Client: The target is a YpoC-like domain-containing protein from Bacillaceae: MRGPITCSIPEELKHPLFFSGEDAVISPAALQDRGIAGVNPYFAYELLYWNGLNGYRPWEADQLSLVEIFSHWKRINQKAGLLFSDRKAEDACIYMIEGLSLFFSALFWLNNKPVSLKNWEAAIESFPFKPVNTSDRLSFIFFRPGLYHSYVQLAELFAELEKLYYKKEILSKKTSKHQA

The starting minibinder is: MRRLWRRVKRKLERVYPELARAPDAEAAFEELFRRFPAEARYLESLSDEEFDEMGEQYIEDLAELLEEELRARNR

The predicted pose of the binder on its target:
């Protein structure tokens, strides 16, 4: 049985919302769960990639991982929504951080890139599949993830990204199929 | 910016009338969103229906942010 992998948090993933220490621990089970944006730890596939370690690369694979991300977000959205409805904004923050990690994974993988938080605004500017004003809206969420407005924005961003996913899938089918 | 403040002020007056009528509230609001110009543009792009549907918690968020800004100005 292989034990967990400990690796440095690379410059591409350093952000205090997602990592508080210098290292991350990746369990073997997290590496077998294809297409799931990890929450234990965040960005498990990118942790391996940016450390030069061998691993699964969902940004280069089929798009089934995005379907699972949208399904996971639906569950997170329900939990965060109930907590905000009960005026428990502090308790909702963990779900907002998880939702942010899922959104970054879905956005970057939809555009065939591994997540990089370093200069993410510039990277997103070049993406063909992104919600309107993505960088600006994400900047506010990072500023105050515990606000209800930030939750509403994140939910809207996810809904918009999911629509772009299906649009991309339709275009892919038209390219494979020449009959109108 | 002044159109966005008018929309926000109208909603604040119902729940936080003292805050909405504070003498430097508009200036504090402008200072807050000068730091987040993209968020101001997003909010300005919303239809009246979309803006009104944000609900009471959104107004509470804005009130909290505005109060923090007013306190910072009085230091």
């Amino acid at each position: 049985m292989r034990g967990p992998i400990t690796c440095s948090i690379p410059e591409e993933l350093k952000h205090p919302l997602f990592f508080s220490g210098e290292d991350a621990v990746i369990s073997p089970a997290a590496l077998q769960d294809r297409g799931i944006a990890g929450v234990n730890p965040y960005f498990a596939y990118e942790l391996l990639y940016w450390n030069g370690l061998n691993g699964y690369r969902p940004w280069e694979a089929d798009q089934l991982s995005l379907v699972e991300i949208f399904s996971h977000w639906k569950r997170i959205n329900q939990k965060a929504g109930l907590l905000f409805s009960d005026r428990k904004a502090e308790d909702a923050c963990i779900y907002m951080i998880e939702g942010l990690s899922l959104f970054f994974s879905a956005l970057f993988w939809l555009n065939n890139k591994p997540v990089s938080l370093k200069n993410w605004e510039a990277a997103i500017e070049s993406f063909p599949f992104k919600p309107v004003n993505t960088s600006d809206r994400l900047s506010f969420i990072f500023f105050r993830p515990g606000l209800y407005h930030s939750y509403v924005q994140l939910a809207e961003l996810f809904a918009e990204l999911e629509k772009l996913y299906y649009k991309k899938e339709i275009l892919s089918k038209k390219t494979s199929k020449h009959q109108a | 910016m002044r159109r966005l403040w008018r929309r926000v002020k109208r909603k604040l007056e119902r729940v936080y009338p003292e805050l909405a009528r504070a003498p430097d509230a508009e200036a504090a609001f402008e200072e807050l969103f000068r730091r987040f110009p993209a968020e101001a543009r997003y909010l300005e792009s919303l239809s009246d229906e979309e803006f009104d549907e944000m609900g009471e918690q959104y107004i509470e968020d804005l009130a909290e942010l505005l109060e923090e800004e007013l306190r910072a100005r009085n230091r």

Where do they meet?

Consultant: At a target surface bearing aromatic Phe84, Phe140, Phe143, Tyr148 and His149, plus Leu147 and charged Arg87, Asp136 and Arg144. All structures and outcomes here are computed, not measured. Changes are always in the binder, and the partners they touch belong to the target.

Client: Asp61 hydrogen-bonds to the target's Tyr148 and His149 backbone, while Glu64 grazes Leu147. Which way would Asp61→Ile with Glu64→Met move binding?

Consultant: Downward, in the prediction, with no reliable pose. Isoleucine cannot accept those hydrogen bonds, a likely cost.

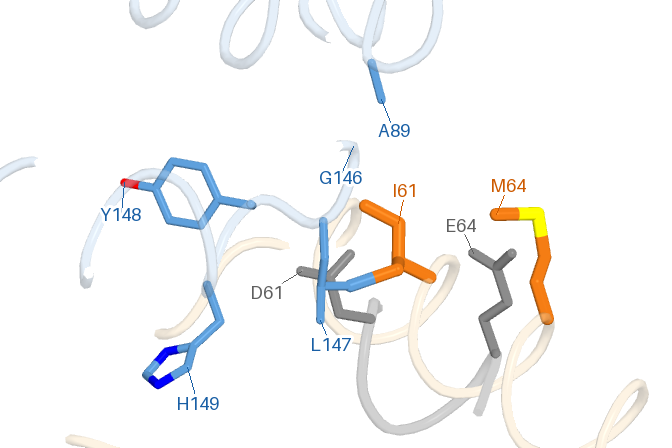
Asp61→Ile and Glu64→Met near target Leu147, Tyr148 and His149, with old side chains gray, new ones orange and target residues blue. The close-ups each come from a single predicted structure, whose polar contacts are dashed; a bond that most other predictions lack is treated as absent in the text.

Client: Glu39 touches target Phe140 and hydrogen-bonds to His149. What follows from Glu39→Arg with Asp61→Met, at that backbone-binding position?

Consultant: Decline, as predicted. The placement is uncertain; losing Asp61's carboxylate again may contribute.

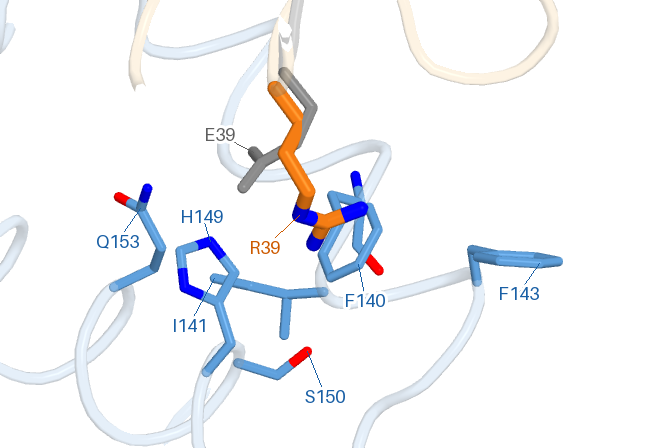
Glu39→Arg, overlaid on the earlier pose, near target Phe140 and His149.

Client: Tyr58 rests against target Tyr148 and His149, and Glu60 salt-bridges Arg87. Does Tyr58→Gly with Glu60→Asp compromise binding?

Consultant: Yes, the prediction worsens and the pose is unclear. Glycine removes the ring and tends to destabilize helices, making it the likelier cause.

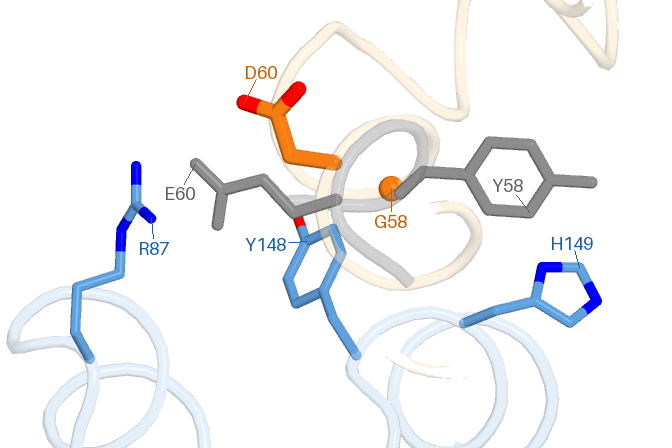
Tyr58→Gly and Glu60→Asp, overlaid on the earlier pose, near target Arg87, Tyr148 and His149.

Client: Glu39 bonds to target His149, Arg41 pairs with Asp136, and Leu65 touches Leu147. Will Glu39→Tyr, Arg41→His and Leu65→Tyr strengthen engagement?

Consultant: No, weaker binding is predicted, without a dependable pose. Added bulk or the lost charge pair could be responsible.

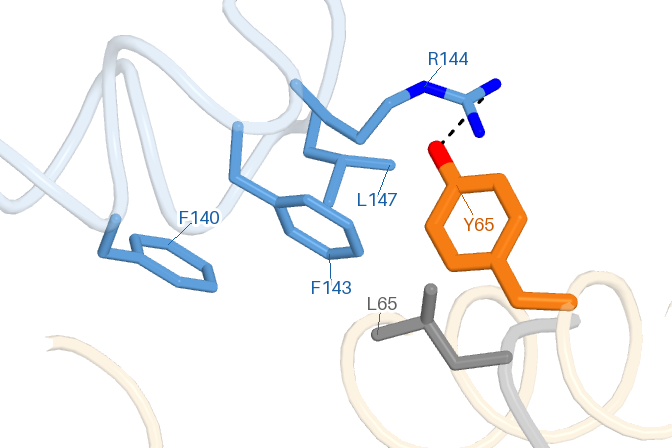
Leu65→Tyr near target Phe140, Phe143 and Leu147.

Client: Val15 has no steady contact, Ala38 touches target Asp136, and Glu60 pairs with Arg87. Where would Val15→Glu, Ala38→Ser and Glu60→Asp take binding?

Consultant: Upward, as modelled, making this the running best. Ser38 hydrogen-bonds to Asp136, Asp60 keeps the salt bridge, and Glu39 gains target Gln153; Glu15 has no lasting partner. The extra hydrogen bonds may help, though no change is isolated.

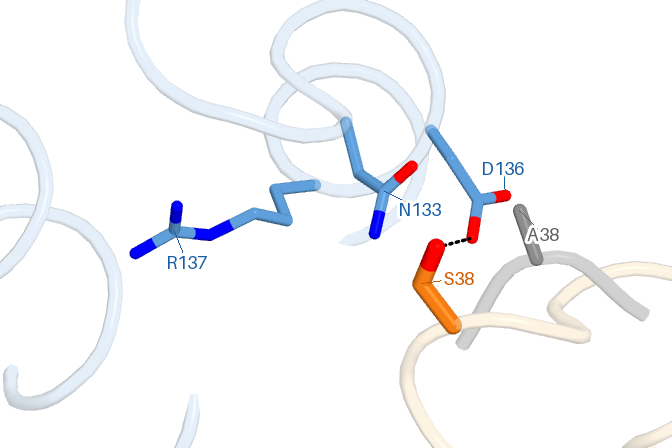
Ala38→Ser near target Asp136 and Arg137.

Client: Phe36 lies against target Phe140 and Phe143, Gln57 bonds to Phe84's backbone, and Glu64 brushes Leu147. A verdict on Phe36→His, Gln57→His and Glu64→Val?

Consultant: Decline, and a large predicted one, with no trustworthy pose. Histidine may not reproduce the flexible glutamine's backbone bond.

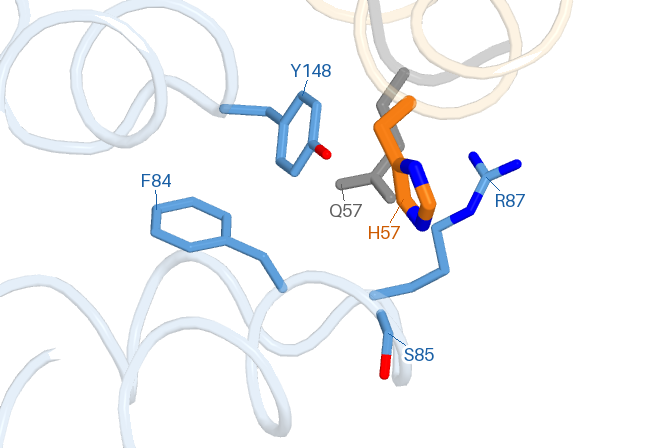
Gln57→His near target Phe84 and Tyr148.

Client: Tyr42 sits against target His149. Does Tyr42→Trp, with Glu64→Val beside Leu147, compromise binding relative to the running best?

Consultant: Yes, in the prediction. No pose is convincing, so contacts cannot explain it.

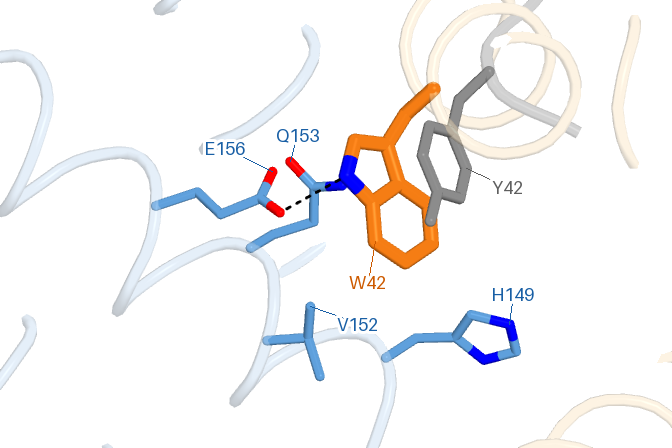
Tyr42→Trp near target His149 and Gln153.

Client: Tyr58 touches target Tyr148, His149 and Val152. Will Tyr58→Ile, alongside the same Phe36→His and Glu64→Val, bind more strongly?

Consultant: No, less strongly by prediction, with uncertain placement. Both replacements of Tyr58 accompany losses, suggesting its ring suits those aromatic partners.

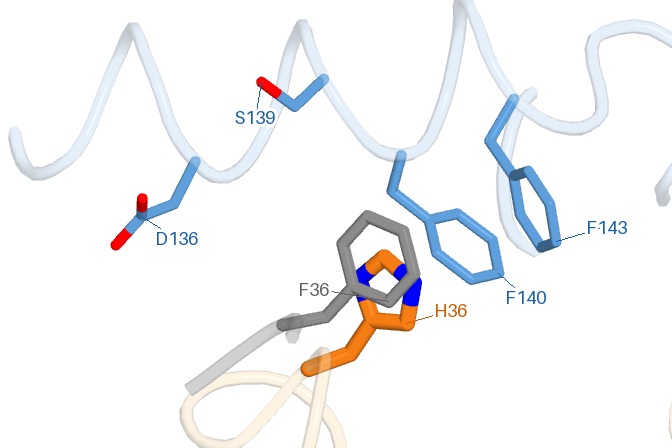
Phe36→His near target Phe140 and Phe143.

Client: Leu32 skims target Phe143, Glu39 bonds to His149 and Gln153, and Glu68 pairs with Arg144. Which direction for Leu32→Tyr, Glu39→Arg and Glu68→Asp?

Consultant: Downward, as computed, with the pose unresolved. Arginine may be too long here, or aspartate too short to reach Arg144.

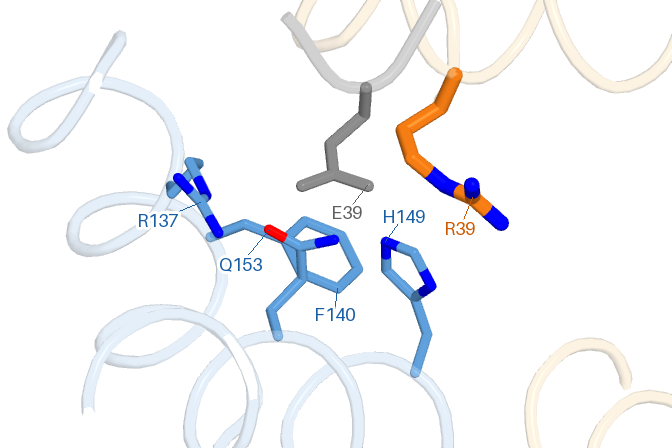
Glu39→Arg near target Arg137, His149 and Gln153.

Client: Gln57 and Asp61 bond to the target's backbone, and Leu65 nestles among Phe140, Phe143 and Leu147. A verdict on Gln57→Tyr, Asp61→Ala and Leu65→Ile?

Consultant: Decline, predicted to be steep, with no credible pose. Replacing both backbone-binding side chains probably removes what aligns their helix.

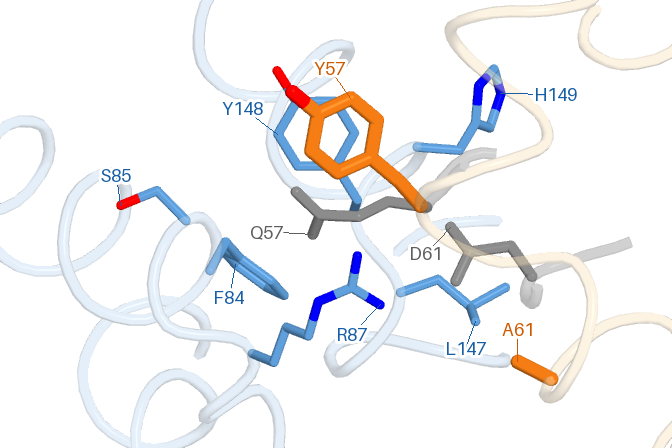
Gln57→Tyr and Asp61→Ala near target Phe84, Tyr148 and His149.

Client: Glu39 bonds to target His149 and Gln153, while Tyr42 leans on His149. Does Glu39→Leu with Tyr42→Trp compromise binding?

Consultant: No, it's a large predicted improvement and the new running best. Leu39 only grazes Phe140 and His149, while Trp42 stays against His149. Ser38 switches from target Asp136 to bonding with His149, and Glu15 now pairs with Arg87. Leucine may spare the cost of burying a charge, but since Trp42 lost alongside Val64, the combination may matter.

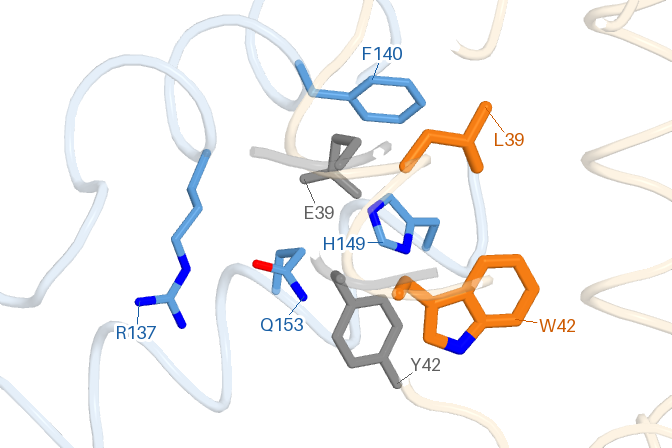
Glu39→Leu and Tyr42→Trp near target Phe140 and His149.

Client: Ser38 bonds to target His149, and Glu56 salt-bridges Arg87. Will Ser38→Asn with Glu56→Ser strengthen engagement?

Consultant: No, the prediction is weaker. Ser56 still hydrogen-bonds to Arg87, but Asn38 loses His149, and binder Pro37 and Arg41 lose Asp136. The larger asparagine may displace that helix.

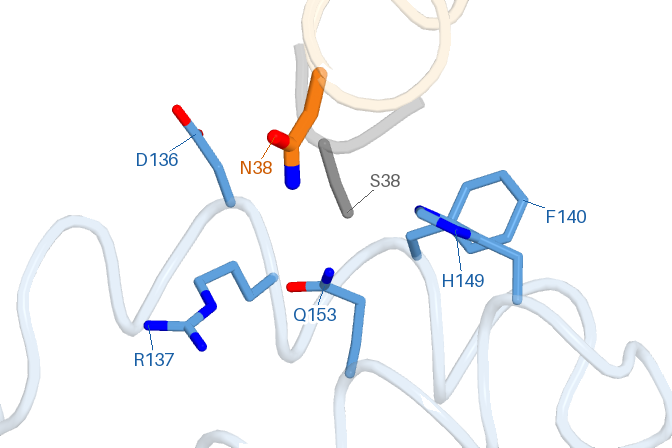
Ser38→Asn near target Asp136, Arg137 and His149.

Client: Ser38 holds target His149, Glu64 now pairs with Arg144, and Leu65 touches Phe140 and Leu147. Which way for Ser38→Leu, Glu64→Arg and Leu65→Glu?

Consultant: Sharply downward, as modelled. Glu65 pairs with Arg144 but loses Phe140, and Arg64 makes only glancing contacts. Leu38 touches Asp136 but loses His149, while Arg41's salt bridge breaks. Crowding at 38 and charge on a hydrophobic patch are plausible costs.

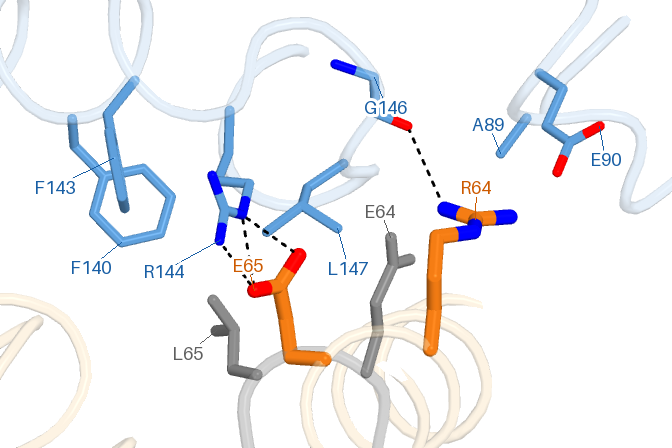
Leu65→Glu and Glu64→Arg near target Phe140, Arg144 and Leu147.

Client: Leu39 grazes target Phe140, Arg41 pairs with Asp136, and Glu64 with Arg144. A verdict on Leu39→Val, Arg41→Tyr and Glu64→Lys?

Consultant: Decline, by prediction. Val39 touches Phe140 and Lys64 meets Leu147, but Tyr41 finds no steady partner. Both salt bridges and Ser38's bond to His149 vanish, probably outweighing that packing.

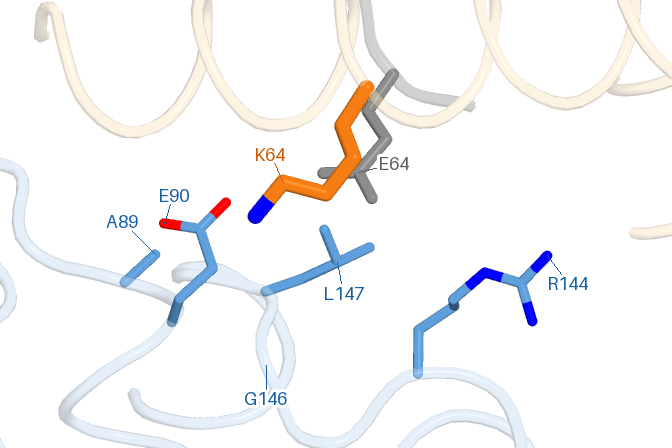
Glu64→Lys near target Arg144 and Leu147.

Client: Pro37 and Arg41 contact target Asp136, and Glu64 pairs with Arg144. Do Pro37→Ala, Arg41→Met and Glu64→Arg compromise binding?

Consultant: Yes, severely in the prediction, leaving no reliable pose. Methionine cannot form the salt bridge, and Arg64 may repel Arg144.

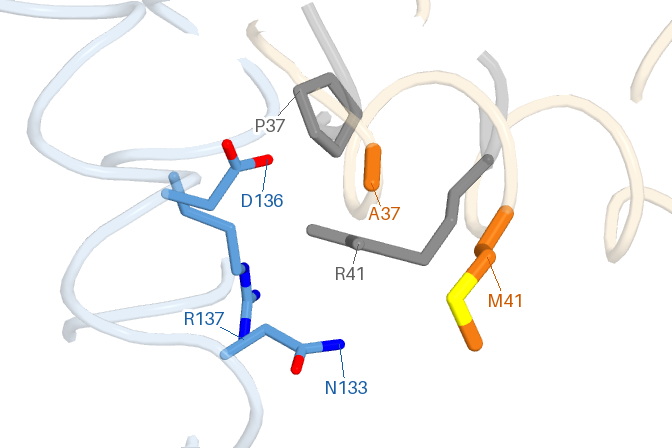
Arg41→Met and Pro37→Ala near target Asn133 and Asp136.

Client: Glu15 and Asp60 both salt-bridge target Arg87. Will Glu15→Lys with Asp60→Pro bind more strongly?

Consultant: No, much less strongly, as computed. Lys15 has no steady contact, Pro60 hardly reaches Arg87, and Gln57 loses its bond to target Phe84. Beyond the lost charge pairs, proline probably distorts the helix.

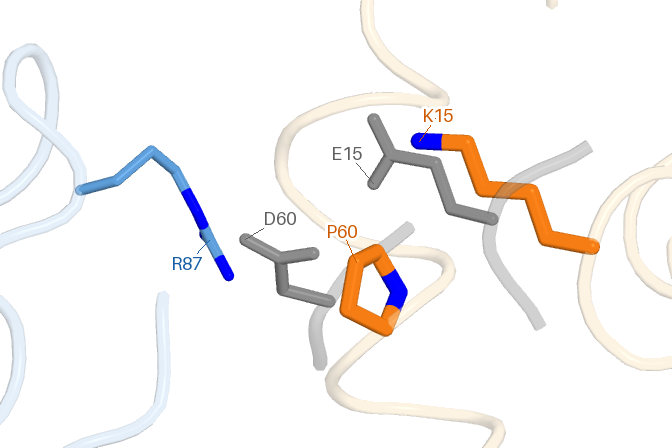
Asp60→Pro and Glu15→Lys near target Arg87.

Client: Phe36 touches target Phe140 and Phe143, Glu56 pairs with Arg87, and Glu64 with Arg144. Which direction for Phe36→His, Glu56→Pro and Glu64→Val?

Consultant: Upward, in the prediction, so all are kept. His36 retains both ring contacts, Pro56 rests against Arg87, and Val64 meets Leu147. Two salt bridges go, but binder Glu15, Asp60 and Glu68 still serve those arginines. Contacts don't clearly explain the gain. The earlier losses with His36 and Val64 may reflect their companion changes or the different background.

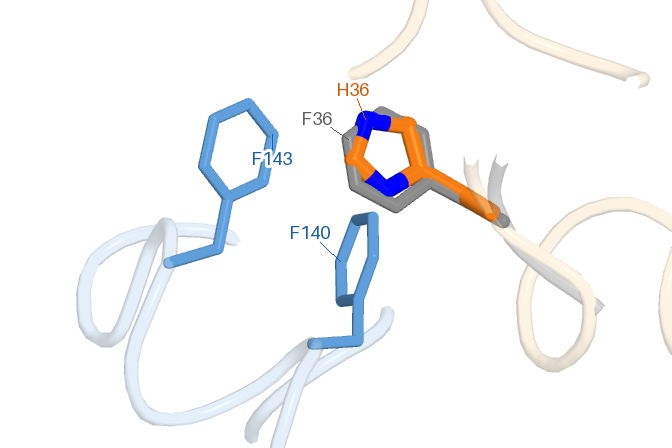
Phe36→His near target Phe140 and Phe143.

Client: Which design is best overall?

Consultant: That last variant, predicted to be far better than the start, with a confidently modelled interface: MRRLWRRVKRKLEREYPELARAPDAEAAFEELFRRHPSLARWLESLSDEEFDEMGPQYIDDLAVLLEEELRARNR

It carries Val15→Glu, Phe36→His, Ala38→Ser, Glu39→Leu, Tyr42→Trp, Glu56→Pro, Glu60→Asp and Glu64→Val.

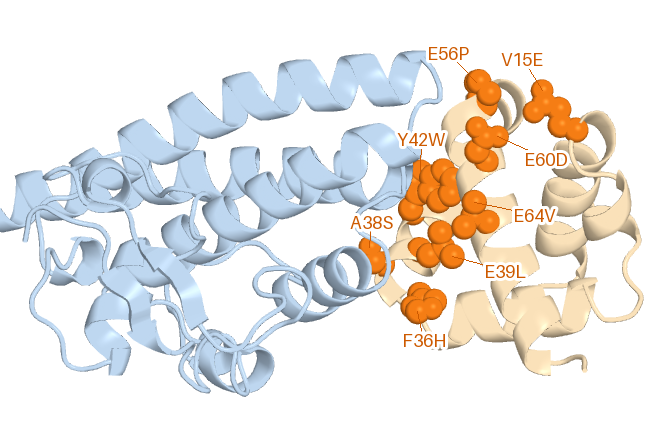
The final complex, with the target pale blue, the binder pale orange and changed side chains as orange spheres.

Client: What does this target want from a binder?

Consultant: The predictions favor Gln57 and Asp61 bonding to the target's backbone, with aromatic rings at binder positions 42 and 58 around its His149 and Tyr148. They favor small, polar Ser38 beside His149 and uncharged Leu39 paired with Trp42. The target's Phe140, Phe143 and Leu147 suit a ring at 36 and hydrophobic residues at 64 and 65. Charges should be complementary: Arg41 for target Asp136, acids at 15 and 60 for Arg87, and Glu68 for Arg144.

Since changes always came in groups, individual roles remain inferences. The predictions argue against replacing Arg41, Gln57, Tyr58, Asp61 or Leu65, enlarging Ser38, placing proline at 60, or putting positive charge at 15, 39 or 64.